The binder, a nanobody, covers a largely hydrophobic patch of strands and a neighbouring helix on a GGDEF domain-containing protein from Acinetobacter baumannii. Every structure and binding effect described here is computed rather than measured.

Target: MICAAQDARTLGAVLYVDIDNFKTVNDARGHAVGDQLLRIAAGRLVAVVGAQGSVARLGGDEFVILLDDLGLDACGATARALAVAERIRATLADKMLIEDQRYYATTSIGVALTARLPSVESVHD

Starting nanobody: QVQLQESGGGLVQAGGSLRLSCAASGSISSILIMGWYRQAPGKQRELVAHSTITGRTKYADSVKGRFTISRDNAKNTVYLQMNSLKPEDTAVYYCNAGADWVNRPPLYYWGQGTQVTVSS

Structure prediction before any mutation:
């Protein structure tokens, strides 16, 4: 009975995006390159979520994404949130060209559903 | 609007402990980030610790191992347990909540601050 229908409010999600190895890039290439990497990542995140999501920087190598309007039942909302998370992982794994050099990043993404009140502290990855 | 109410500051001897609390009230939806900054006289405000809504934490190097942040999402409250206090920890401690939005204007809420004084 984890998939509920008949709630009048739509579900949302919080996605927690952590860029692996960001400190290594800063240490090896300087924070000007690190800043450009974060700008590219932010632009790609905004492109994936479009007008239906909000992207926040959490400092350093971390972003948080709010997704709205994922439907009325938990199973459907979870599937839609995971699909967005996969698109984020894929787009951030694509090469980044910074000052004519190629950079590659991986990400760790946590997903939690919301229904106007957070219940996210038990969800990781 | 969200209001932040800090408590728990005060005067303590070096080696002692304090626990700060910060409760968020008002028109509350999910608060993505809650945390603590501090500012000593003549110094810039610095991050002490923060906790995200998913429970990830970050600490300033100067407080790792001595300070512990925790968060109660049901109460929209963040805590800072400060152990093994040093005179260098003397500062006004500010609660902070909100998010640095990329695709909309940033919005942060700040408390009024609570004084922590550590005597030698």
């Amino acid at each position: 009975m984890i998939c509920a229908a008949q709630d009048a409010r739509t579900l949302g999600a919080v996605l927690y995006v952590d860029i692996d190895n960001f400190k290594t890039v800063n240490d090896a290439r300087g924070h000007a390159v690190g800043d450009q990497l974060l700008r590219i990542a932010a632009g790609r995140l905004v492109a994936v979520v479009g007008a239906q999501g909000s992207v926040a920087r959490l400092g350093g190598d971390e972003f948080v994404i709010l997704l709205d309007d994922l439907g009325l039942d938990a199973c459907g909302a979870t599937a839609r949130a995971l699909a967005v998370a996969e698109r984020i992982r894929a787009t951030l794994a694509d090469k980044m060209l910074i000052e004519d050099q190629r950079y590659y990043a991986t990400t760790s993404i946590g997903v939690a559903l919301t229904a106007r009140l957070p219940s996210v502290e038990s969800v990781h990855d | 609007q969200v209001q932040l109410q800090e408590s728990g500051g005060g005067l303590v001897q070096a080696g002692g402990s304090l626990r700060l609390s910060c409760a968020a009230s008002g028109s509350i939806s999910s608060i993505l980030i809650m945390g603590w900054y501090r500012q000593a006289p003549g110094k810039q405000r610095e991050l002490v610790a923060h906790s995200t809504i998913t429970g990830r934490t970050k600490y300033a190097d100067s407080v790792k191992g001595r300070f512990t942040i925790s968060r109660d999402n049901a109460k929209n409250t963040v805590y800072l347990q400060m152990n093994s206090l040093k005179p260098e920890d003397t500062a006004v401690y500010y609660c902070n909540a909100g998010a640095d939005w990329v695709n909309r204007p940033p919005l942060y809420y700040w408390g009024q601050g609570t004084q922590v004084t550590v005597s030698s």

Residues are numbered sequentially along each chain, not by an antibody scheme. Mutations are always in the binder, and each trial modifies the reference, the best design so far.

## Trial 1: Positions 29 and 108

Q: Ser29 in CDR1 grazes target Arg116, while Tyr108 in CDR3 has no steady contact. Do Ser29Phe and Tyr108Asp strengthen or weaken the predicted grip?

A: They strengthen it, and the variant becomes the reference. Neither new residue makes steady contact, so the cause is unclear. The pose shifts: binder Arg56 packs against target Glu62, and binder Thr52 leaves target Tyr16.

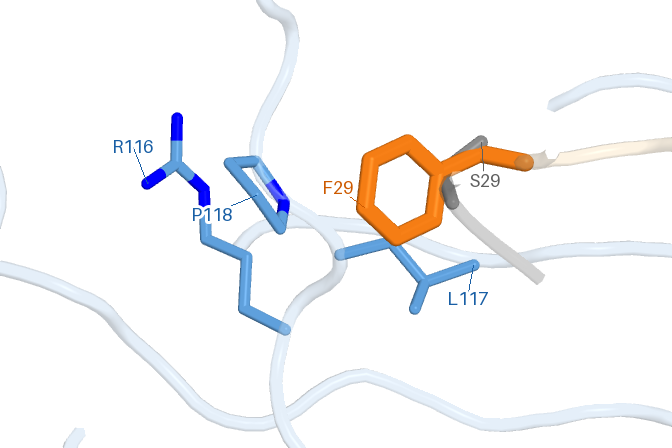
Ser29Phe near target Arg116, Leu117 and Pro118, with the old side chain gray, the new one orange and the target blue. The close-ups each come from a single predicted structure, whose polar contacts are dashed; a bond that most other predictions lack is treated as absent in the text.

## Trial 2: Positions 30, 102 and 103

Q: Ser30 lacks steady contact. In CDR3, Val102 packs on target Ala42, Val46 and Val55, and Asn103 hydrogen-bonds to the target backbone at Gly53 and Val55. Are Ser30Ile, Val102Arg and Asn103Ile predicted to help or hurt binding?

A: They hurt it greatly, leaving no reliable pose. Arginine probably suits the hydrophobic site poorly, and isoleucine's side chain cannot hydrogen-bond.

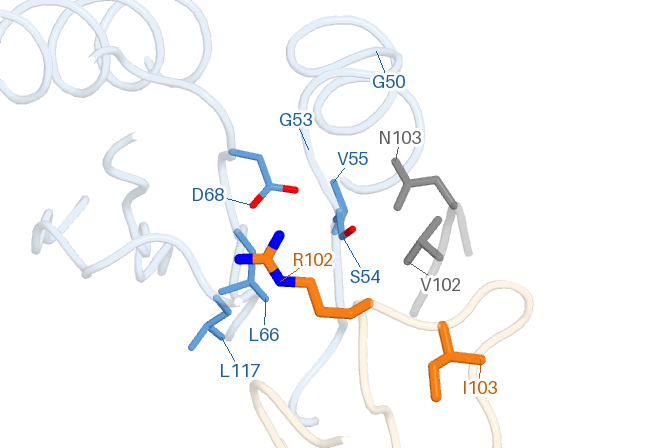
Val102Arg and Asn103Ile overlaid on the reference pose near target Gly53, Ser54 and Val55.

## Trial 3: Positions 29, 54 and 102

Q: Phe29 lacks steady contact, Thr54 in CDR2 touches target Tyr16 and Glu62, and Val102 pairs backbones with target Val55. A colleague expects poorer binding from Phe29Leu, Thr54Asp and Val102Pro. Does the prediction agree?

A: Yes, it is far poorer, with no dependable placement. Proline lacks the amide hydrogen used in strand pairing, and aspartate may repel target Glu62.

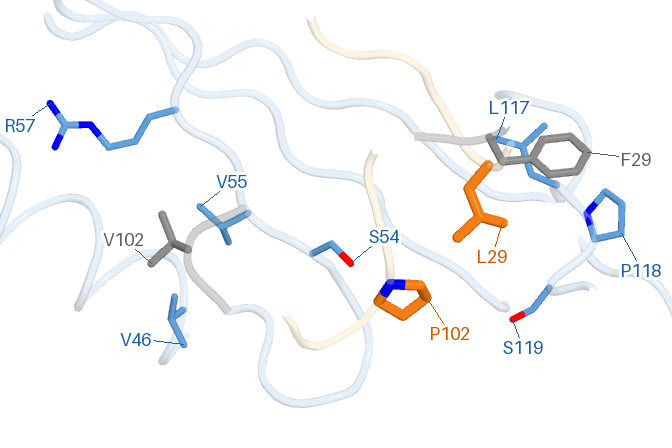
Val102Pro and Phe29Leu overlaid on the reference pose, with target Val46, Val55 and Leu117.

## Trial 4: Positions 52, 53 and 104

Q: Thr52 rests on target Leu58, Ile53 brushes target Tyr16, and Arg104 hydrogen-bonds to target Gly53 and Ser54. Which way do Thr52Ser, Ile53Asn and Arg104Lys shift predicted affinity?

A: Sharply downward, and the pose becomes uncertain. Lysine keeps the charge but may not reproduce arginine's hydrogen bonds, while the CDR2 mutations remove nonpolar surface.

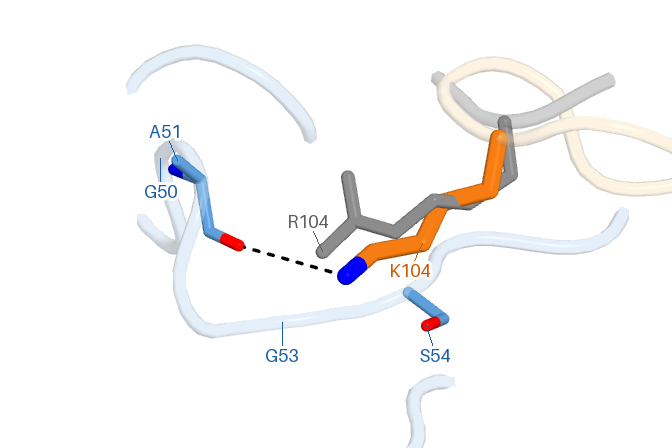
Arg104Lys beside target Gly53 and Ser54.

## Trial 5: Positions 100 and 102

Q: Asp100 and Val102 pair backbones with target Arg57 and Val55, respectively. What happens to modelled binding with Asp100Leu and Val102Asp?

A: It gets much weaker, with no convincing pose. Burying a carboxylate against target Ala42 and Val46 is a plausible cause, though leucine may contribute.

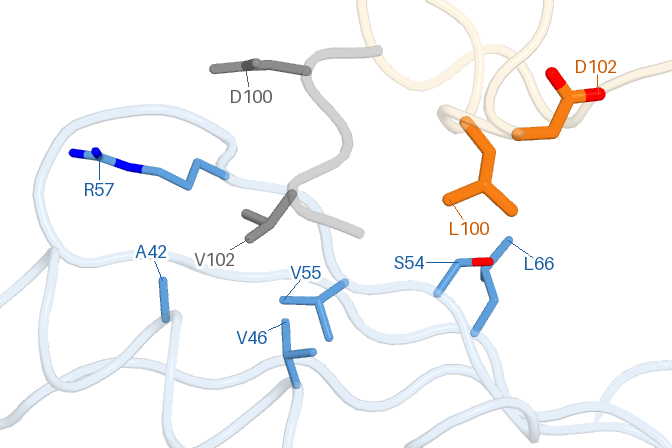
Val102Asp and Asp100Leu overlaid on the reference pose near target Ala42, Val46 and Arg57.

## Trial 6: Positions 103 and 104

Q: Asn103 and Arg104 both hydrogen-bond to the target backbone at Gly53. Do Asn103Ser and Arg104Tyr tighten or loosen the predicted grip?

A: They loosen it severely, and the binder cannot be placed reliably. Serine may be too short, and tyrosine too rigid, to rebuild those bonds.

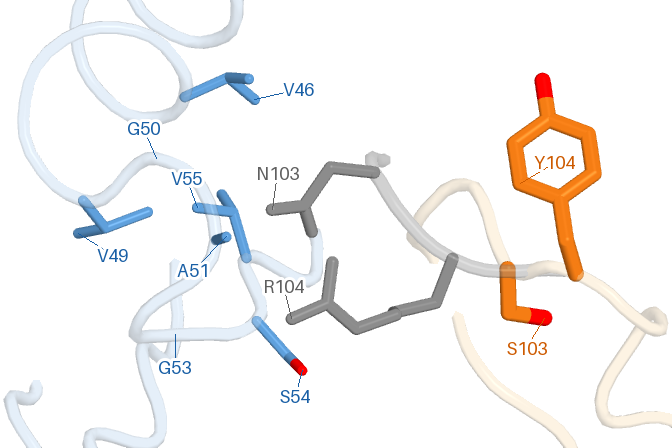
Asn103Ser and Arg104Tyr overlaid on the reference pose near target Gly53, Ser54 and Val55.

## Trial 7: Positions 56, 103 and 104

Q: Arg56 in CDR2 forms salt bridges with target Asp18, Asp61 and Glu62, while Asn103 and Arg104 pack on target Ser54. Are Arg56Gln, Asn103Ile and Arg104Ser predicted to strengthen or weaken binding?

A: They weaken it greatly, and no trustworthy pose emerges. Neutral glutamine cannot form salt bridges, and the CDR3 hydrogen bonds probably suffer too.

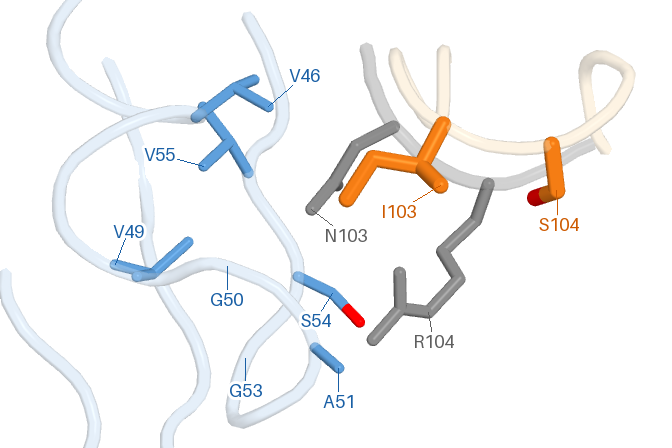
Asn103Ile and Arg104Ser overlaid on the reference pose near target Val46, Gly53 and Ser54.

## Trial 8: Positions 30 and 103

Q: Ser30 has no steady partner, whereas Asn103 touches target Val46 and Gly53 through Val55. Is a colleague right to expect poorer binding from Ser30Asn and Asn103His?

A: Yes, predicted binding falls. The pose shifts, and Asn30 grazes target Leu66. His103 keeps the packing on target Val46 but loses the hydrogen bonds, suggesting that its ring cannot replace asparagine's amide.

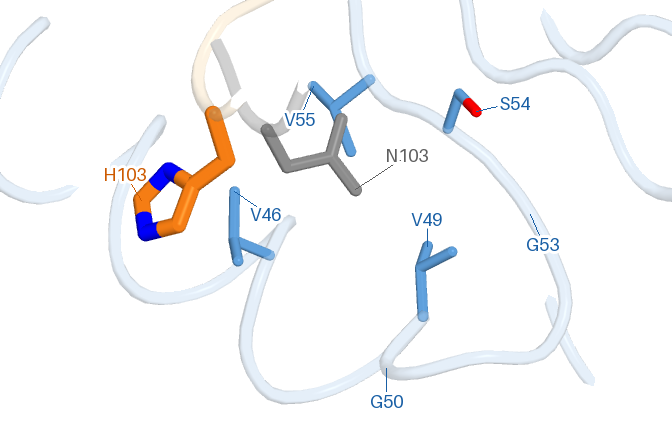
Asn103His among target Val46, Gly53 and Val55.

## Trial 9: Positions 100, 102 and 103

Q: Asp100, Val102 and Asn103 follow the target strand from Arg57 to Gly53. Where do Asp100Trp, Val102Leu and Asn103Ala send predicted affinity?

A: Far downward, with the pose in doubt. Alanine removes the amide, and the larger residues may crowd the strand.

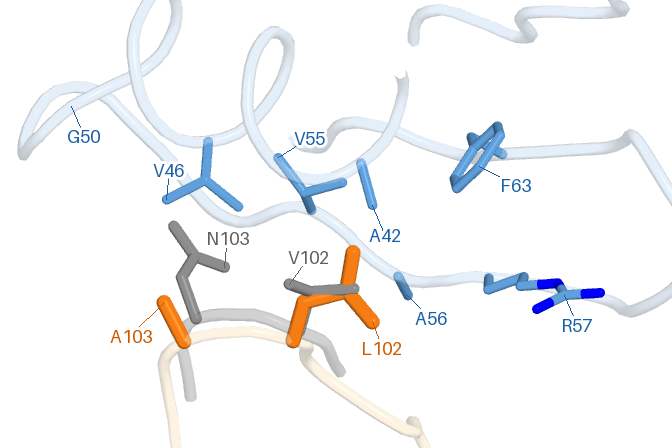
Val102Leu and Asn103Ala near target Ala42, Val46 and Val55.

## Trial 10: Positions 53 and 104

Q: Ile53 skims target Tyr16, and Arg104 bonds to target Gly53 and Ser54. What do Ile53Phe and Arg104Asn do to computed binding?

A: It becomes far weaker, without a credible pose. Asparagine probably lacks arginine's reach, although phenylalanine's bulk could also be responsible.

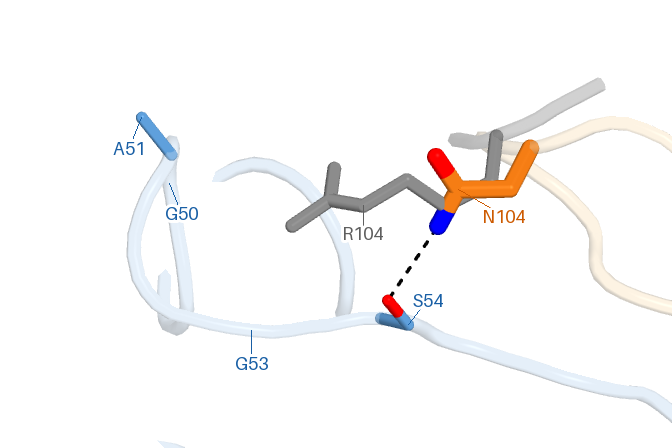
Arg104Asn near target Ala51, Gly53 and Ser54.

## Trial 11: Positions 29, 52 and 100

Q: Phe29 lacks steady contact, Thr52 packs on target Leu58, and Asp100 pairs with target Arg57. How do Phe29Leu, Thr52Glu and Asp100Glu affect the predicted grip?

A: It is essentially unchanged, so the reference stays. Leu29 brushes target Leu66, and Glu100 keeps its backbone bond while packing on target Arg57. Glu52 still touches target Leu58 but approaches the like-charged Glu62, which loses its packing with binder Arg56. Small gains and losses may cancel.

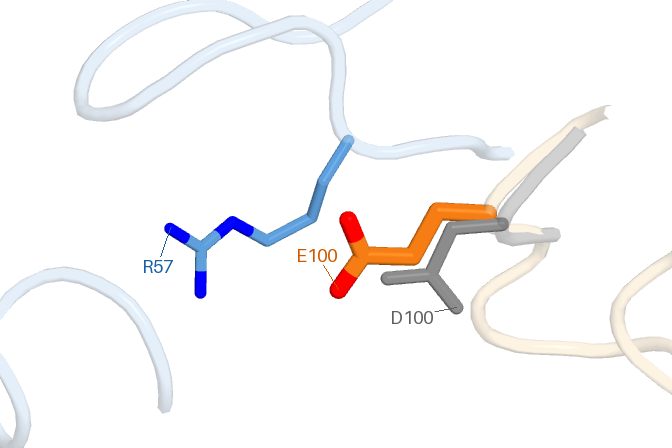
Asp100Glu beside target Arg57.

## Trial 12: Positions 103 and 104

Q: Asn103 and Arg104 hydrogen-bond along target Gly53 through Val55. Are Asn103Ile and Arg104Ser alone predicted to strengthen or weaken binding?

A: They weaken it drastically, again without a reliable pose. The loss in trial 7 therefore does not require Arg56Gln, and missing CDR3 hydrogen bonds are the likely explanation.

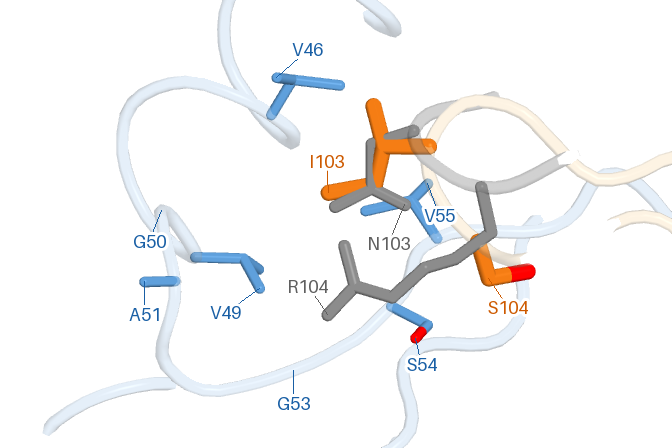
Asn103Ile and Arg104Ser beside target Gly53, Ser54 and Val55.

## Trial 13: Positions 29 and 100

Q: Phe29 has no steady partner, and Asp100 bonds to target Arg57. A colleague expects Phe29Ser and Asp100Glu to bind more poorly. Is that so?

A: No, predicted binding is comparable, and the reference stays. Ser29 makes no lasting contact, and Glu100 preserves the backbone bond. Phe29 seems dispensable in this design.

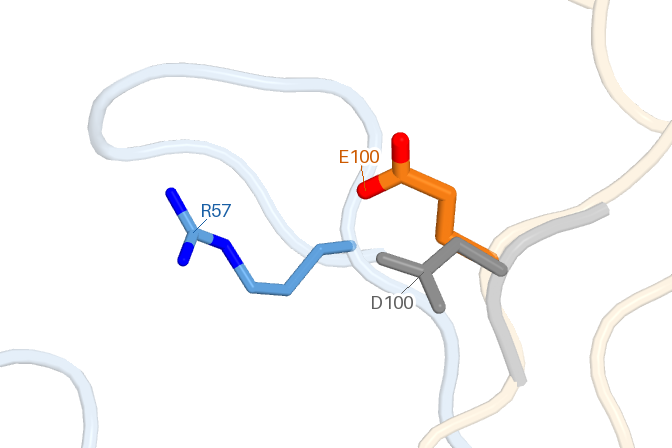
Asp100Glu next to target Arg57.

## Trial 14: Positions 100 and 108

Q: Asp100 pairs with target Arg57, while Asp108 lacks steady contact. Which way do Asp100Glu and Asp108Glu move predicted affinity?

A: Neither way appreciably, so they are not kept. Both preserve charge, and Glu100 retains its backbone bond. Binder Arg104 gains a hydrogen bond to target Ala51, while binder Ile33 leaves target Leu58.

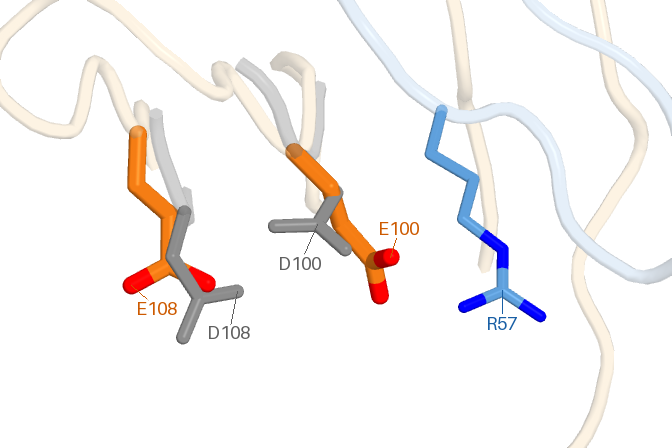
Asp100Glu and Asp108Glu, with target Arg57.

## Trial 15: Positions 32, 100 and 107

Q: Leu32 in CDR1 packs on target Leu58 and Val64, Asp100 bonds to target Arg57, and Leu107 lacks steady contact. What happens to modelled binding with Leu32Phe, Asp100Pro and Leu107Glu?

A: It improves, giving a new reference. Pro100 keeps the backbone bond, presumably through its carbonyl, and packs on target Ala56 and Leu58. Phe32 retains only target Val64, and Glu107 has no steady partner. Binder Phe29 gains target Ala115, while binder Val102 loses target Ala42 and Val46. Proline's added packing and rigidity may explain the gain, but its effect is not isolated.

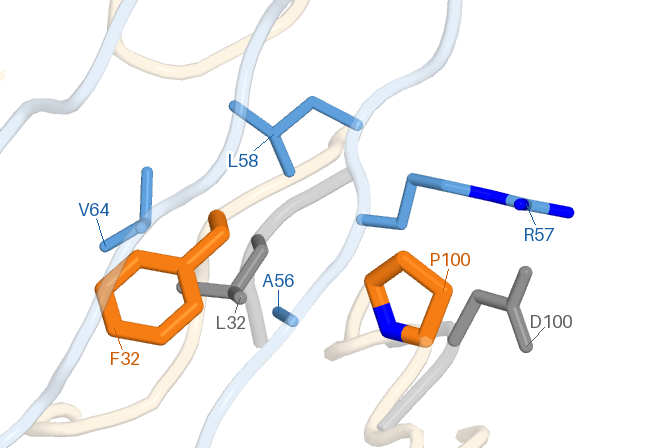
Asp100Pro and Leu32Phe against target Ala56, Arg57, Leu58 and Val64.

## Trial 16: Positions 27, 29 and 53

Q: Ser27 lacks steady contact, Phe29 packs on target Ala115, and Ile53 grazes target Tyr16, Leu58 and Val64. Do Ser27Asn, Phe29Tyr and Ile53Glu strengthen or weaken the predicted grip?

A: They weaken it. The pose shifts, with Glu53 forming a salt bridge to target Arg116 and Tyr29 merely brushing that residue. Binder Phe32 and Thr52 gain contacts, but binder Thr54 loses target Tyr16 and Glu62, and binder Arg56 loses target Asp61. The new contacts apparently cannot repay those losses.

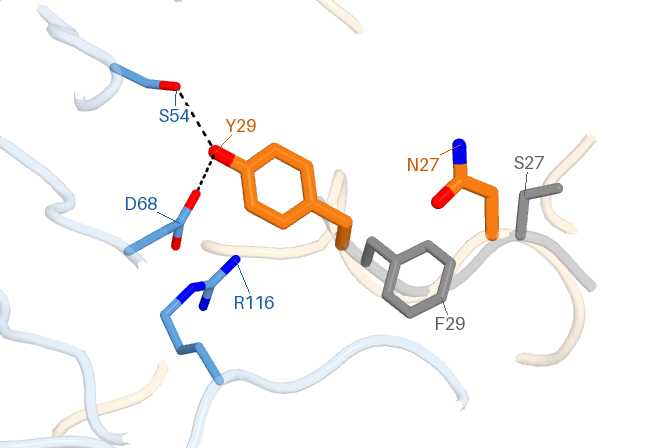
Phe29Tyr and Ser27Asn near target Ser54, Asp68 and Arg116, with the old binder overlaid on the new pose.

## Trial 17: Positions 32, 33 and 58

Q: Phe32 packs on target Val64, Ile33 on target Leu58, and Lys58 in CDR2 lacks steady contact. Are Phe32Leu, Ile33Leu and Lys58Asp predicted to strengthen or weaken binding?

A: They strengthen it, and the variant becomes the reference. Leu32 again spans target Leu58 and Val64, Leu33 only grazes target Leu58, and Asp58 has no steady partner. Binder Phe29 moves from target Ala115 to Val14. Leucine may fit position 32 better, though any of the mutations could contribute.

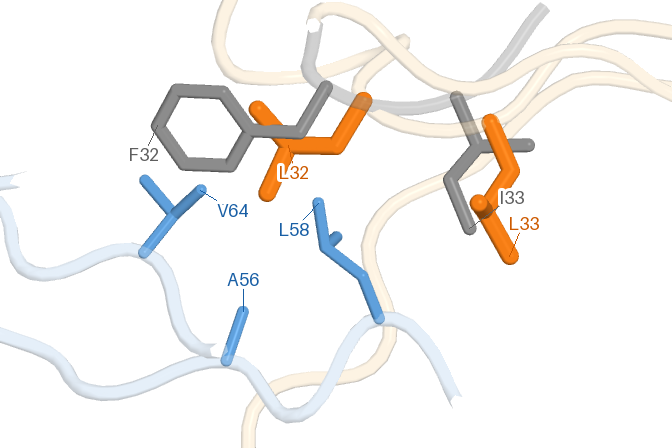
Phe32Leu and Ile33Leu near target Ala56, Leu58 and Val64.

## What the target wants

The best design comes from trial 17 and is predicted to bind far better than the start. It carries Ser29Phe, Ile33Leu, Lys58Asp, Asp100Pro, Leu107Glu and Tyr108Asp.

Final nanobody: QVQLQESGGGLVQAGGSLRLSCAASGSIFSILLMGWYRQAPGKQRELVAHSTITGRTDYADSVKGRFTISRDNAKNTVYLQMNSLKPEDTAVYYCNAGAPWVNRPPEDYWGQGTQVTVSS

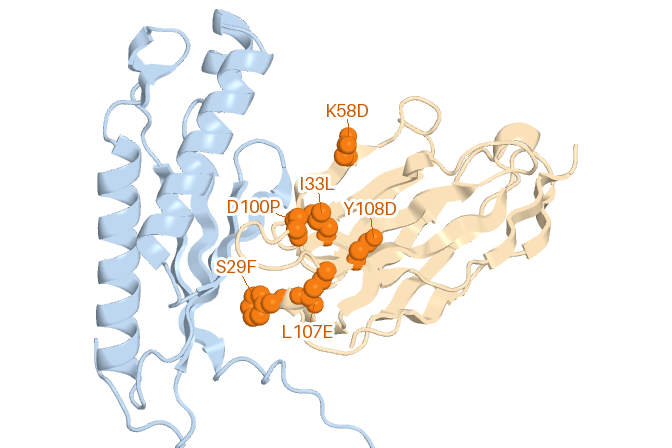
The final complex, with the target pale blue, the binder pale orange and side chains that differ from the start as orange spheres.

The predictions favor a CDR3 that pairs with the target strand from Gly53 to Arg57. Binder position 100 accepts an acidic residue or proline, which adds packing. Binder Trp101, never varied, covers target Ser54 through Ala56 and Leu66. Beside it, the favored binder residues are a compact, nonpolar Val102, the amide of Asn103 and the long, hydrogen-bonding Arg104.

In CDR1, the predictions favor hydrophobic residues: Phe29 against target Val14, Leu66 and Thr114, and Leu32 against target Leu58 and Val64. In CDR2, they favor Thr52 on target Leu58, Thr54 by target Tyr16 and Glu62, and a positive Arg56 facing target Asp61 and Glu62.

Above all, they argue against disturbing binder positions 102 to 104. Every variant altered there is predicted to bind worse, although each carries more than one mutation. Charge or proline at 102 and side chains unable to keep the hydrogen bonds at 103 and 104 look especially risky.